A tyrosine, with its broad ring and hydrogen-bonding hydroxyl, sits in a helical stretch of our target, a polymerase beta nucleotidyltransferase domain-containing protein from unclassified Chloroflexota.

The target sequence is: MTADRDWLRRFCYNLCMELSEEQRQKLRELGEKFDLELVLLYGSRIKGTSHEGSDVDIAVFTKKPIDFRTFLSLYSALSEVLAPLEGELDLVDLRGKDPLFLYQIFANSWLLYGDPTAYNEFRAFAFRNYFDSRDIFRLEKILVHRYQEYLNKTYAR

The starting design, a 68-residue minibinder, is: QFSEKTRRLERIVRAVIEKIDDPEIRDFFRKLLRRVEHVRNPRKFLRKLLKLLYEKFPEEVEKEIRNQ

A model of the two together, with the target as the first chain:
């Protein structure tokens, strides 16, 4: 447990250090331009399960709701900043996501942009919200899983 | 190059994109879809693209899943 956690922290730190200072500055400028509260890395690259060509899974939390055009503009901007990581960008806006999804992201993520105090507060909120609504989320998880299985059996490998 | 399941998924994604009314959004997804020829896992990429489209255009995605 402790060794695995230390390895994950070192791996996460190294991923953050792979960005050039110019790209880190571009990420900060992007966060200010789009009024972002948080930019998080999550998914396989955090869990140590990534493969060659693994997606770059990015979650953002905006200070105010953004429309879909703005979301796509953000997608384009982040793709340019993160291009050196050589994975396809998978971008999610955390606003409006269900509590199970938020719990999963905050359980295994680390902060690329934003105030660490705000990050810890949102993470605590995501955990509390999930546990307060666990019976409802358990049903939602079952339904989402069944829908994802339907799609996987029909259209994807 | 593409399996029949992958081609079907591409047809679904393309059909949804082409029905987007906003030309700037439609052109964005057209450009993104063209990346499918260059990614290592086209089926996974198409599934993620469909998921993104589903968040905004759920009725059209469901319709095209049934039609294709």
């Amino acid at each position: 447990m402790t060794a695995d956690r230390d390895w994950l922290r070192r791996f996460c730190y190294n991923l953050c250090m792979e960005l050039s200072e110019e790209q880190r500055q571009k990420l900060r400028e992007l966060g200010e331009k789009f009024d972002l509260e948080l930019v998080l890395l999550y998914g396989s690259r955090i869990k140590g399960t990534s493969h060659e060509g693994s997606d770059v899974d990015i979650a953002v939390f905006t200070k105010k709701p953004i429309d879909f055009r703005t979301f796509l503009s953000l997608y384009s901007a982040l793709s340019e900043v993160l291009a050196p990581l050589e994975g396809e960008l998978d971008l999610v806006d955390l606003r409006g996501k269900d509590p199970l999804f938020l719990y999963q992201i905050f359980a295994n993520s680390w902060l690329l942009y934003g105030d660490p105090t705000a990050y810890n507060e949102f993470r605590a909120f995501a955990f509390r919200n999930y546990f307060d609504s666990r019976d409802i989320f358990r049903l939602e998880k079952i339904l989402v899983h069944r829908y994802q299985e339907y799609l996987n059996k029909t259209y994807a490998r | 190059q593409f399996s029949e399941k992958t081609r079907r998924l591409e047809r679904i994604v393309r059909a949804v994109i082409e029905k987007i009314d906003d030309p700037e959004i439609r052109d964005f997804f057209r450009k993104l879809l063209r990346r499918v020829e260059h990614v290592r896992n086209p089926r996974k990429f198409l599934r993620k693209l469909l998921k993104l489209l589903y968040e905004k255009f759920p009725e059209e995605v469901e319709k095209e899943i049934r039609n294709q």

That tyrosine is the target's Y75, and its helical neighbours include F68, R69, F71 and L72. Every structure and binding effect here comes from computation, not experiment. Each variant is compared with the parent sequence, the best binder so far.

Problem: The starting design has no reliable pose, so K56, in its third helix, has no definite partner. What does K56→E do?

Solution: The replacement is predicted to be harmful and is dropped. The variant has no reliable pose either, so contacts cannot explain the result.

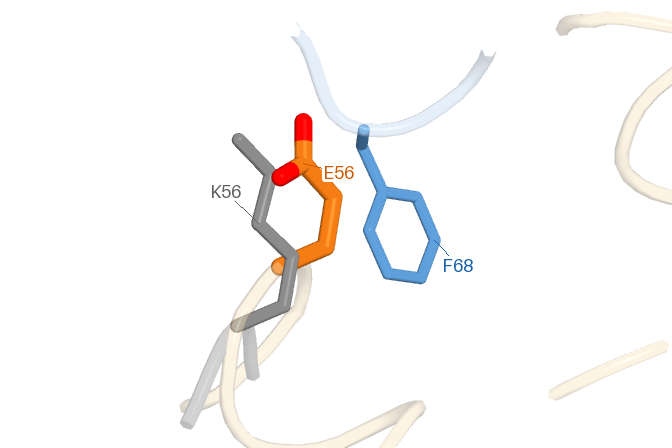
K56→E is shown near the target's F68, with the old side chain gray, the new one orange and target residues blue. Each close-up shows one of several predicted models, with close polar atoms joined by dashes; the text goes by what most predictions agree on, which may be fewer bonds.

Problem: Binder L52, also in helix 3, likewise has no assignable contact. How does L52→M fare?

Solution: This variant is predicted to bind better and becomes the parent sequence. A pose emerges with M52 against the target's Y75. Methionine is longer and more flexible than leucine, which may let it settle against the ring.

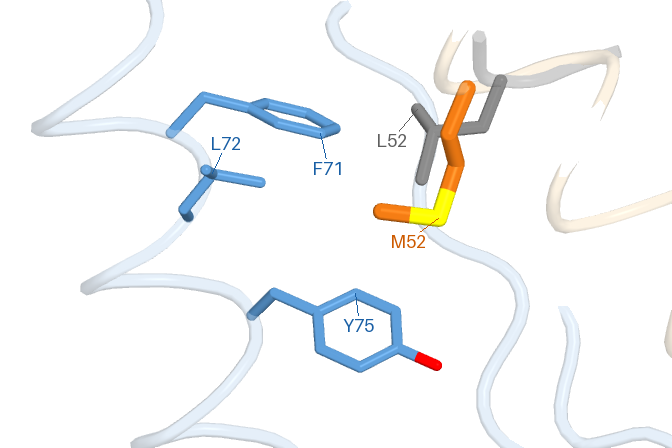
L52→M is shown with the target's F71, L72 and Y75.

Problem: F28, in binder helix 2, rests on the target's L72 and Y75. What follows from F28→M?

Solution: The predicted effect is negative, and F28 stays. The pose becomes uncertain. Methionine is hydrophobic too, so the ring's breadth and rigidity probably matter here.

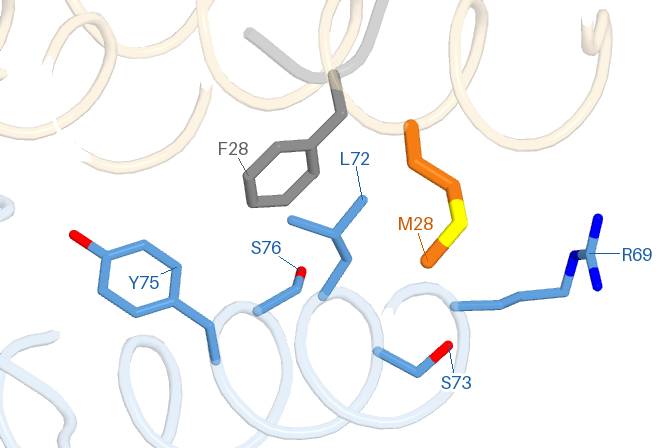
F28→M is shown with the target's R69, L72, S73, Y75 and S76.

Problem: F45, in binder helix 3, lies against the target's E88. What happens with F45→E?

Solution: It is predicted to be very damaging and is rejected. No dependable pose remains. Losing the ring while placing one negative charge beside another is a plausible cause.

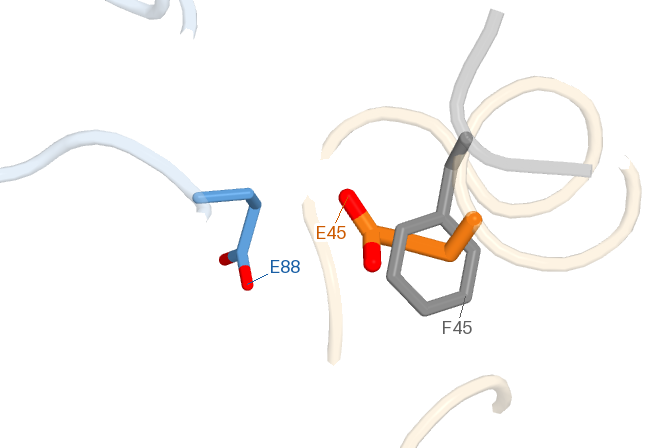
F45→E is shown beside the target's E88.

Problem: K44, in binder helix 3, forms a salt bridge with the target's D55. What is the effect of K44→N?

Solution: The replacement is predicted to be harmless but offers no gain, so K44 remains. N44 hydrogen-bonds to the same aspartate, and binder K51 gains a salt bridge with the target's D90. Together these may offset the lost charge pair.

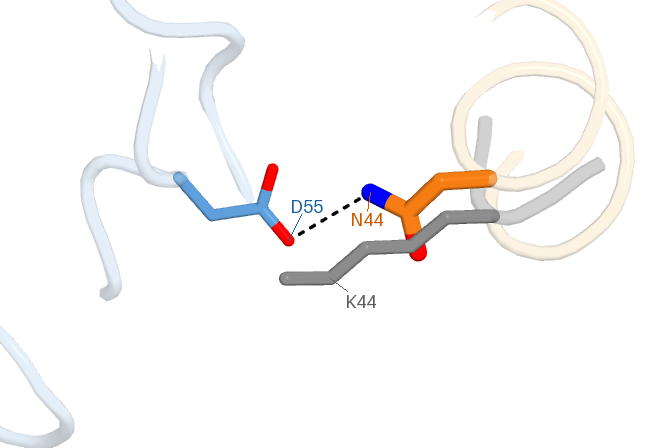
K44→N is shown beside the target's D55.

Problem: E55, in binder helix 3, only grazes the target's K97. How does E55→M compare?

Solution: It is predicted to be helpful and joins the parent sequence. M55 nestles against the target's F68 and F71, although binder F28 loses touch with the target's Y75. A flexible nonpolar chain likely suits those two rings better than a carboxylate, which is costly to remove from water.

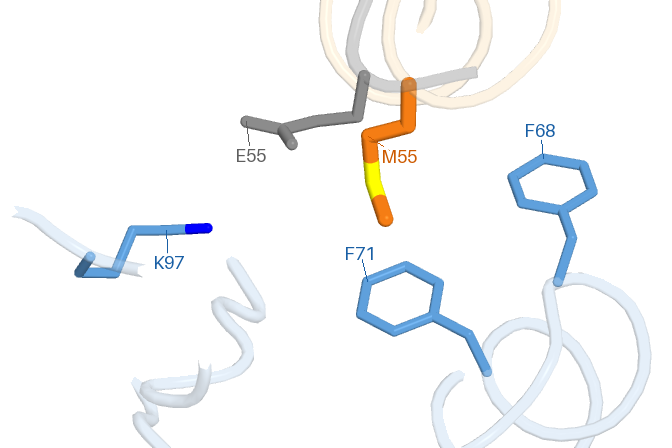
E55→M is shown with the target's F68, F71 and K97.

Problem: F29, in binder helix 2, contacts the target's F68 and L72. What does F29→M bring?

Solution: The variant is predicted to bind far worse, so F29 is retained. The binder no longer has a clear placement. As at position 28, methionine seems unable to replace a broad, rigid ring.

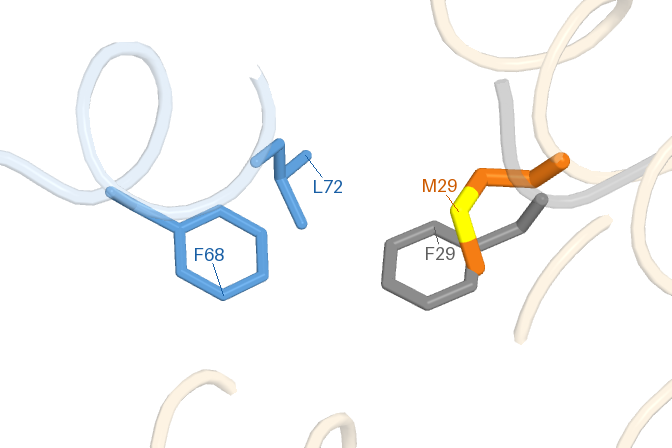
F29→M is shown with the target's F68 and L72, the variant overlaid on the earlier pose.

Problem: Binder F28 now touches the target's L72, and binder F45 the target's E88. What comes of F28→R/F45→Q?

Solution: The predicted effect is strongly negative, and both phenylalanines stay. The pose is lost. Neither replacement can be blamed alone, but the result agrees with the earlier losses on removing either ring.

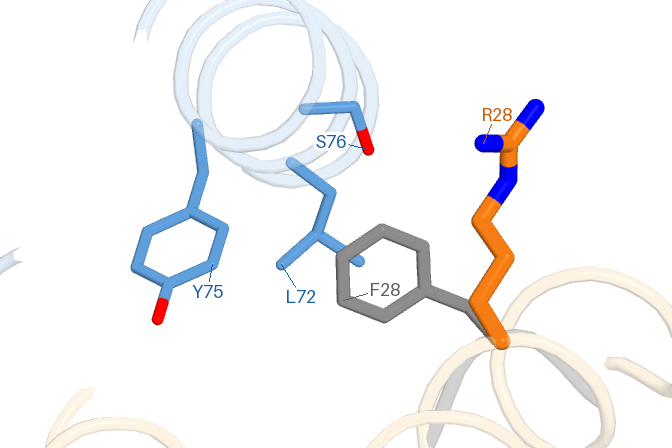
F28→R is shown with the target's L72, Y75 and S76, the variant overlaid on the earlier pose.

Problem: I25, in binder helix 2, meets the target's F68 and L72, while binder M55 meets the target's F68 and F71. How does I25→H/M55→F fare?

Solution: The pair is predicted to be very harmful and is discarded. No trustworthy pose survives. Histidine may be too polar for this patch, or phenylalanine too bulky, and this variant cannot separate the two.

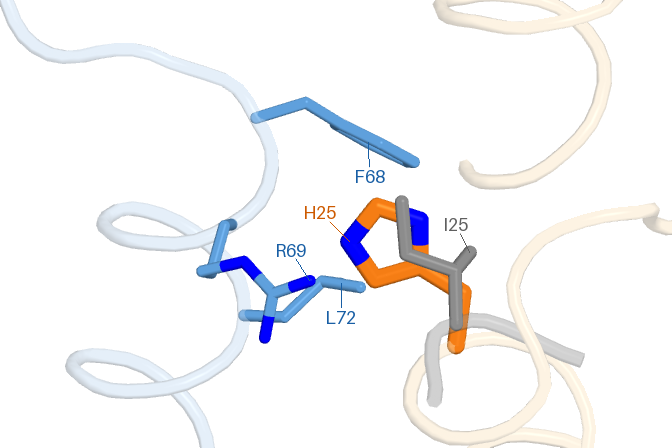
I25→H is shown with the target's F68, R69 and L72.

Problem: L32, in binder helix 2, leans on the target's Y75. What does L32→Y do?

Solution: This variant is predicted to bind much worse, and L32 is kept. Y32 still lies against the target's Y75 and even hydrogen-bonds to it, while binder K44 stops packing against the target's D55. These contacts hardly explain so large a loss, though the bigger ring may crowd the interface.

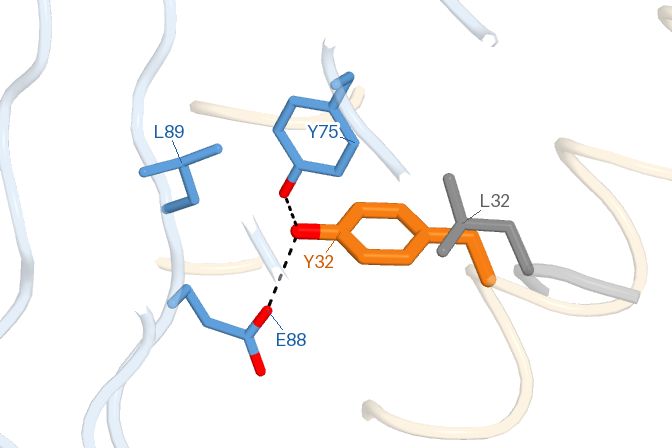
L32→Y is shown with the target's Y75, E88 and L89.

Problem: E24, in binder helix 2, lies along the target's R69 and forms a salt bridge with it. What follows from E24→G?

Solution: It is predicted to be tolerated, without improving on the parent sequence, which stands. G24 scarcely reaches the arginine, and binder K44 loses its packing against the target's D55. The salt bridge apparently contributes little, as is common for charge pairs exposed to water.

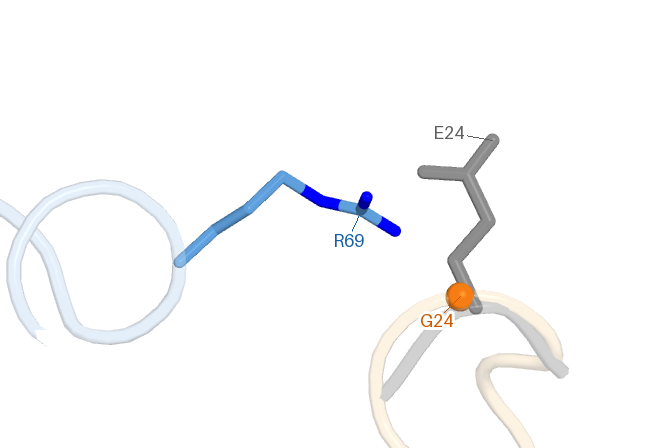
E24→G is shown beside the target's R69.

Problem: Binder M52 now touches both F71 and Y75 of the target. What happens with M52→V?

Solution: The replacement is predicted to be severely damaging, so methionine stays. The pose becomes unreliable, as it was with leucine here. Both branched residues are shorter than methionine, suggesting that this position needs reach as well as nonpolar character.

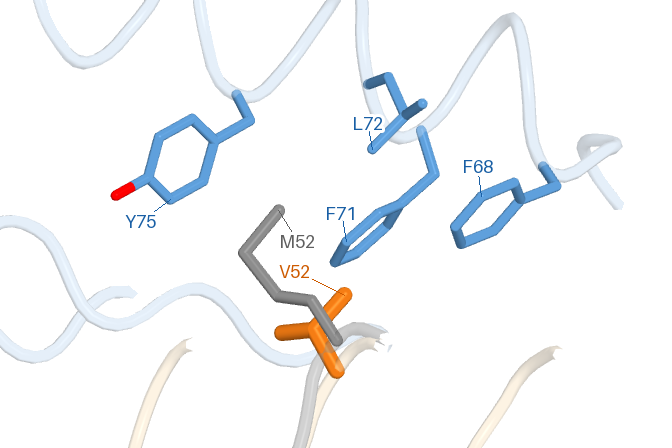
M52→V is shown with the target's F68, F71, L72 and Y75, the variant overlaid on the earlier pose.

Problem: Binder E24 still packs and pairs its charge with the target's R69. How does E24→F compare?

Solution: This is predicted to be advantageous and is carried forward. F24 lies against the arginine, binder I25 now touches it too, and binder F28 regains the target's Y75. Binder K44 again loses its packing against the target's D55. Arginine's long chain and flat guanidinium make good partners for a ring. Since glycine roughly matches glutamate here, the gain probably comes from added packing rather than from removing the charge.

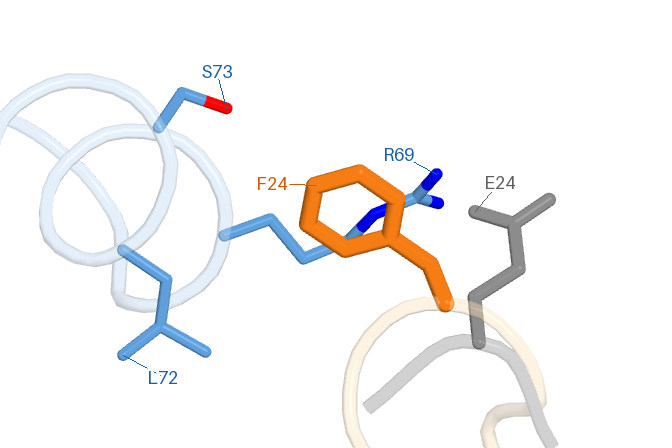
E24→F is shown with the target's R69, L72 and S73.

Problem: In binder helix 3, K51 has no lasting target contact and K56 rests on the target's F68. What comes of K51→R/K56→E?

Solution: The predicted effect is positive, and both replacements enter the parent sequence. R51 forms a salt bridge with the target's D90, and E56 keeps the contact with the target's F68. Binder K48 trades a salt bridge with the target's D55 for a hydrogen bond to the target's Y75. The new polar links may explain the gain, but neither replacement is isolated. The earlier setback with K56→E came in a binder without a settled pose, so it may not apply here.

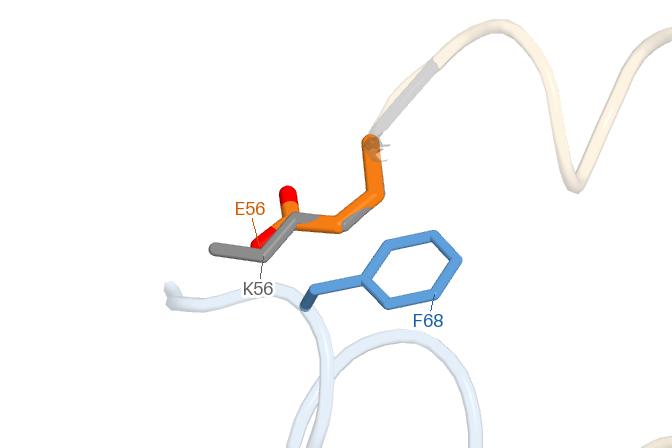
K56→E is shown beside the target's F68, the old binder overlaid on the new pose.

Problem: Q68, the binder's C-terminal residue, makes no persistent contact with the target. What does Q68→N do?

Solution: The predicted effect is neutral, and Q68 is left in place. N68 finds no steady partner either, so shortening this amide presumably leaves the interface alone.

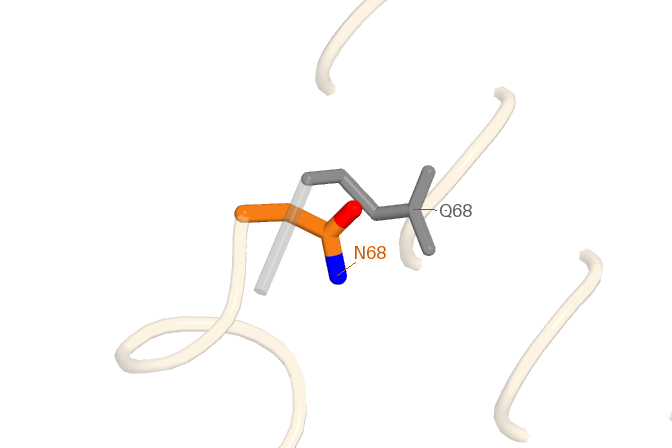
Q68→N is shown with no target residue close enough to draw.

Problem: R40, in a binder loop, brushes the target's loop residues E52 and G53. How does R40→T fare?

Solution: It is predicted to be harmless, though not helpful, and is not adopted. T40 just grazes the target's G53. Such glancing contacts probably contribute little with either side chain.

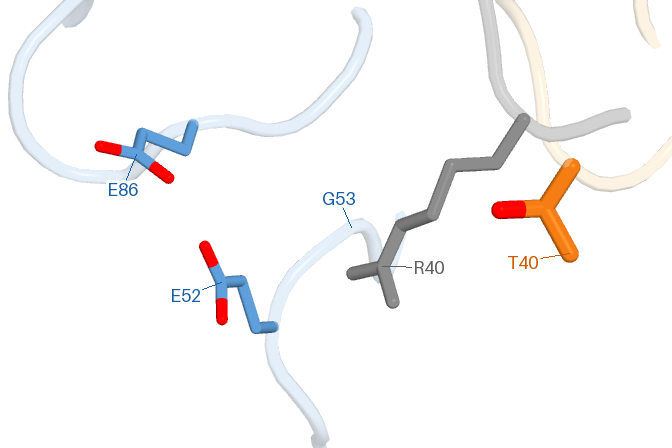
R40→T is shown with the target's E52, G53 and E86.

Problem: Binder E56 sits against the target's F68. What follows from E56→H?

Solution: The variant is predicted to bind worse, so E56 stays. H56 still touches that ring, but binder M55 no longer does. Binder K48 also loses its hydrogen bond to the target's Y75, and binder R51 its salt bridge with the target's D90. Histidine may nudge helix 3 enough to loosen several contacts at once.

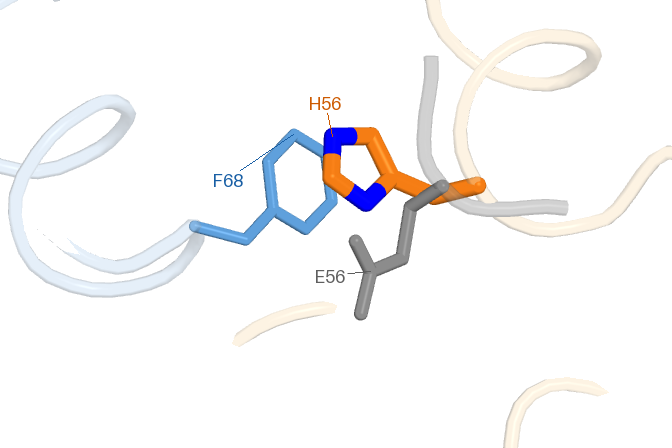
E56→H is shown beside the target's F68.

Problem: In binder helix 3, R47 has no steady partner, while R51 pairs with the target's D90. What is the effect of R47→D/R51→Y?

Solution: The pair is predicted to be highly damaging and is rejected. Neither new residue holds a target contact, the salt bridge disappears, and binder K48 loses its hydrogen bond to the target's Y75. Making this helix less positive near acidic target residues may be the cause, though the share of each replacement is unknown.

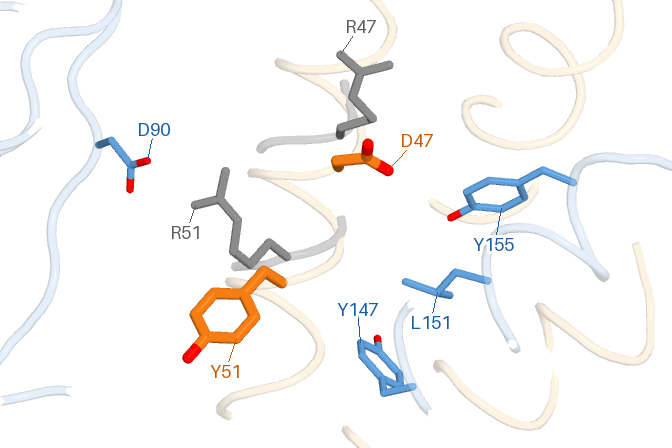
R47→D/R51→Y is shown with the target's D90, Y147, L151 and Y155.

The best design overall carries E24→F/K51→R/M52 and M55, the two methionines coming from L52→M and E55→M, together with K56→E. It is predicted to bind far better than the starting design, with a confidently modelled interface.

Its sequence is: QFSEKTRRLERIVRAVIEKIDDPFIRDFFRKLLRRVEHVRNPRKFLRKLLRMLYMEFPEEVEKEIRNQ

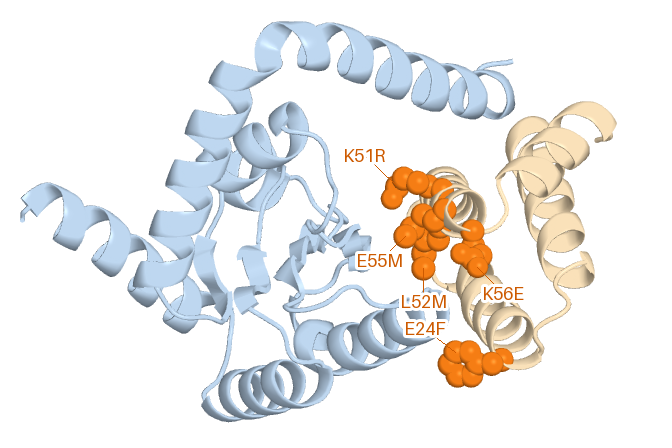
The final complex is shown with the target pale blue, the binder pale orange and side chains that differ from the start as orange spheres.

The predictions favor a binder that covers the target's F68, F71, L72 and Y75 with well-fitted nonpolar side chains. Helix 2 supplies rings at 28 and 29, with the smaller I25 and L32 alongside, while helix 3 supplies long, flexible methionines at 52 and 55. Against the target's R69, a ring at binder position 24 is preferred to glutamate, with binder D22 providing a salt bridge in the final model.

Around this patch, the favored design presents positive charges to the target's acids: binder R35 to E88, K44 to D55 and R51 to D90. Binder F45 also rests on the target's E88, binder K48 hydrogen-bonds to the target's Y75 and L89 backbone, and glutamate is preferred to histidine at binder position 56. Binder positions 40, 44 and 68 accept the replacements tried.

The predictions argue against giving up the binder's rings at 28, 29 or 45, shortening residue 52, or putting tyrosine at 32. They also disfavor the pairs I25→H/M55→F and R47→D/R51→Y. Above all, they favor side chains whose shape fits the target's hydrophobic patch, since an extra hydrogen bond or salt bridge does not by itself ensure better predicted binding.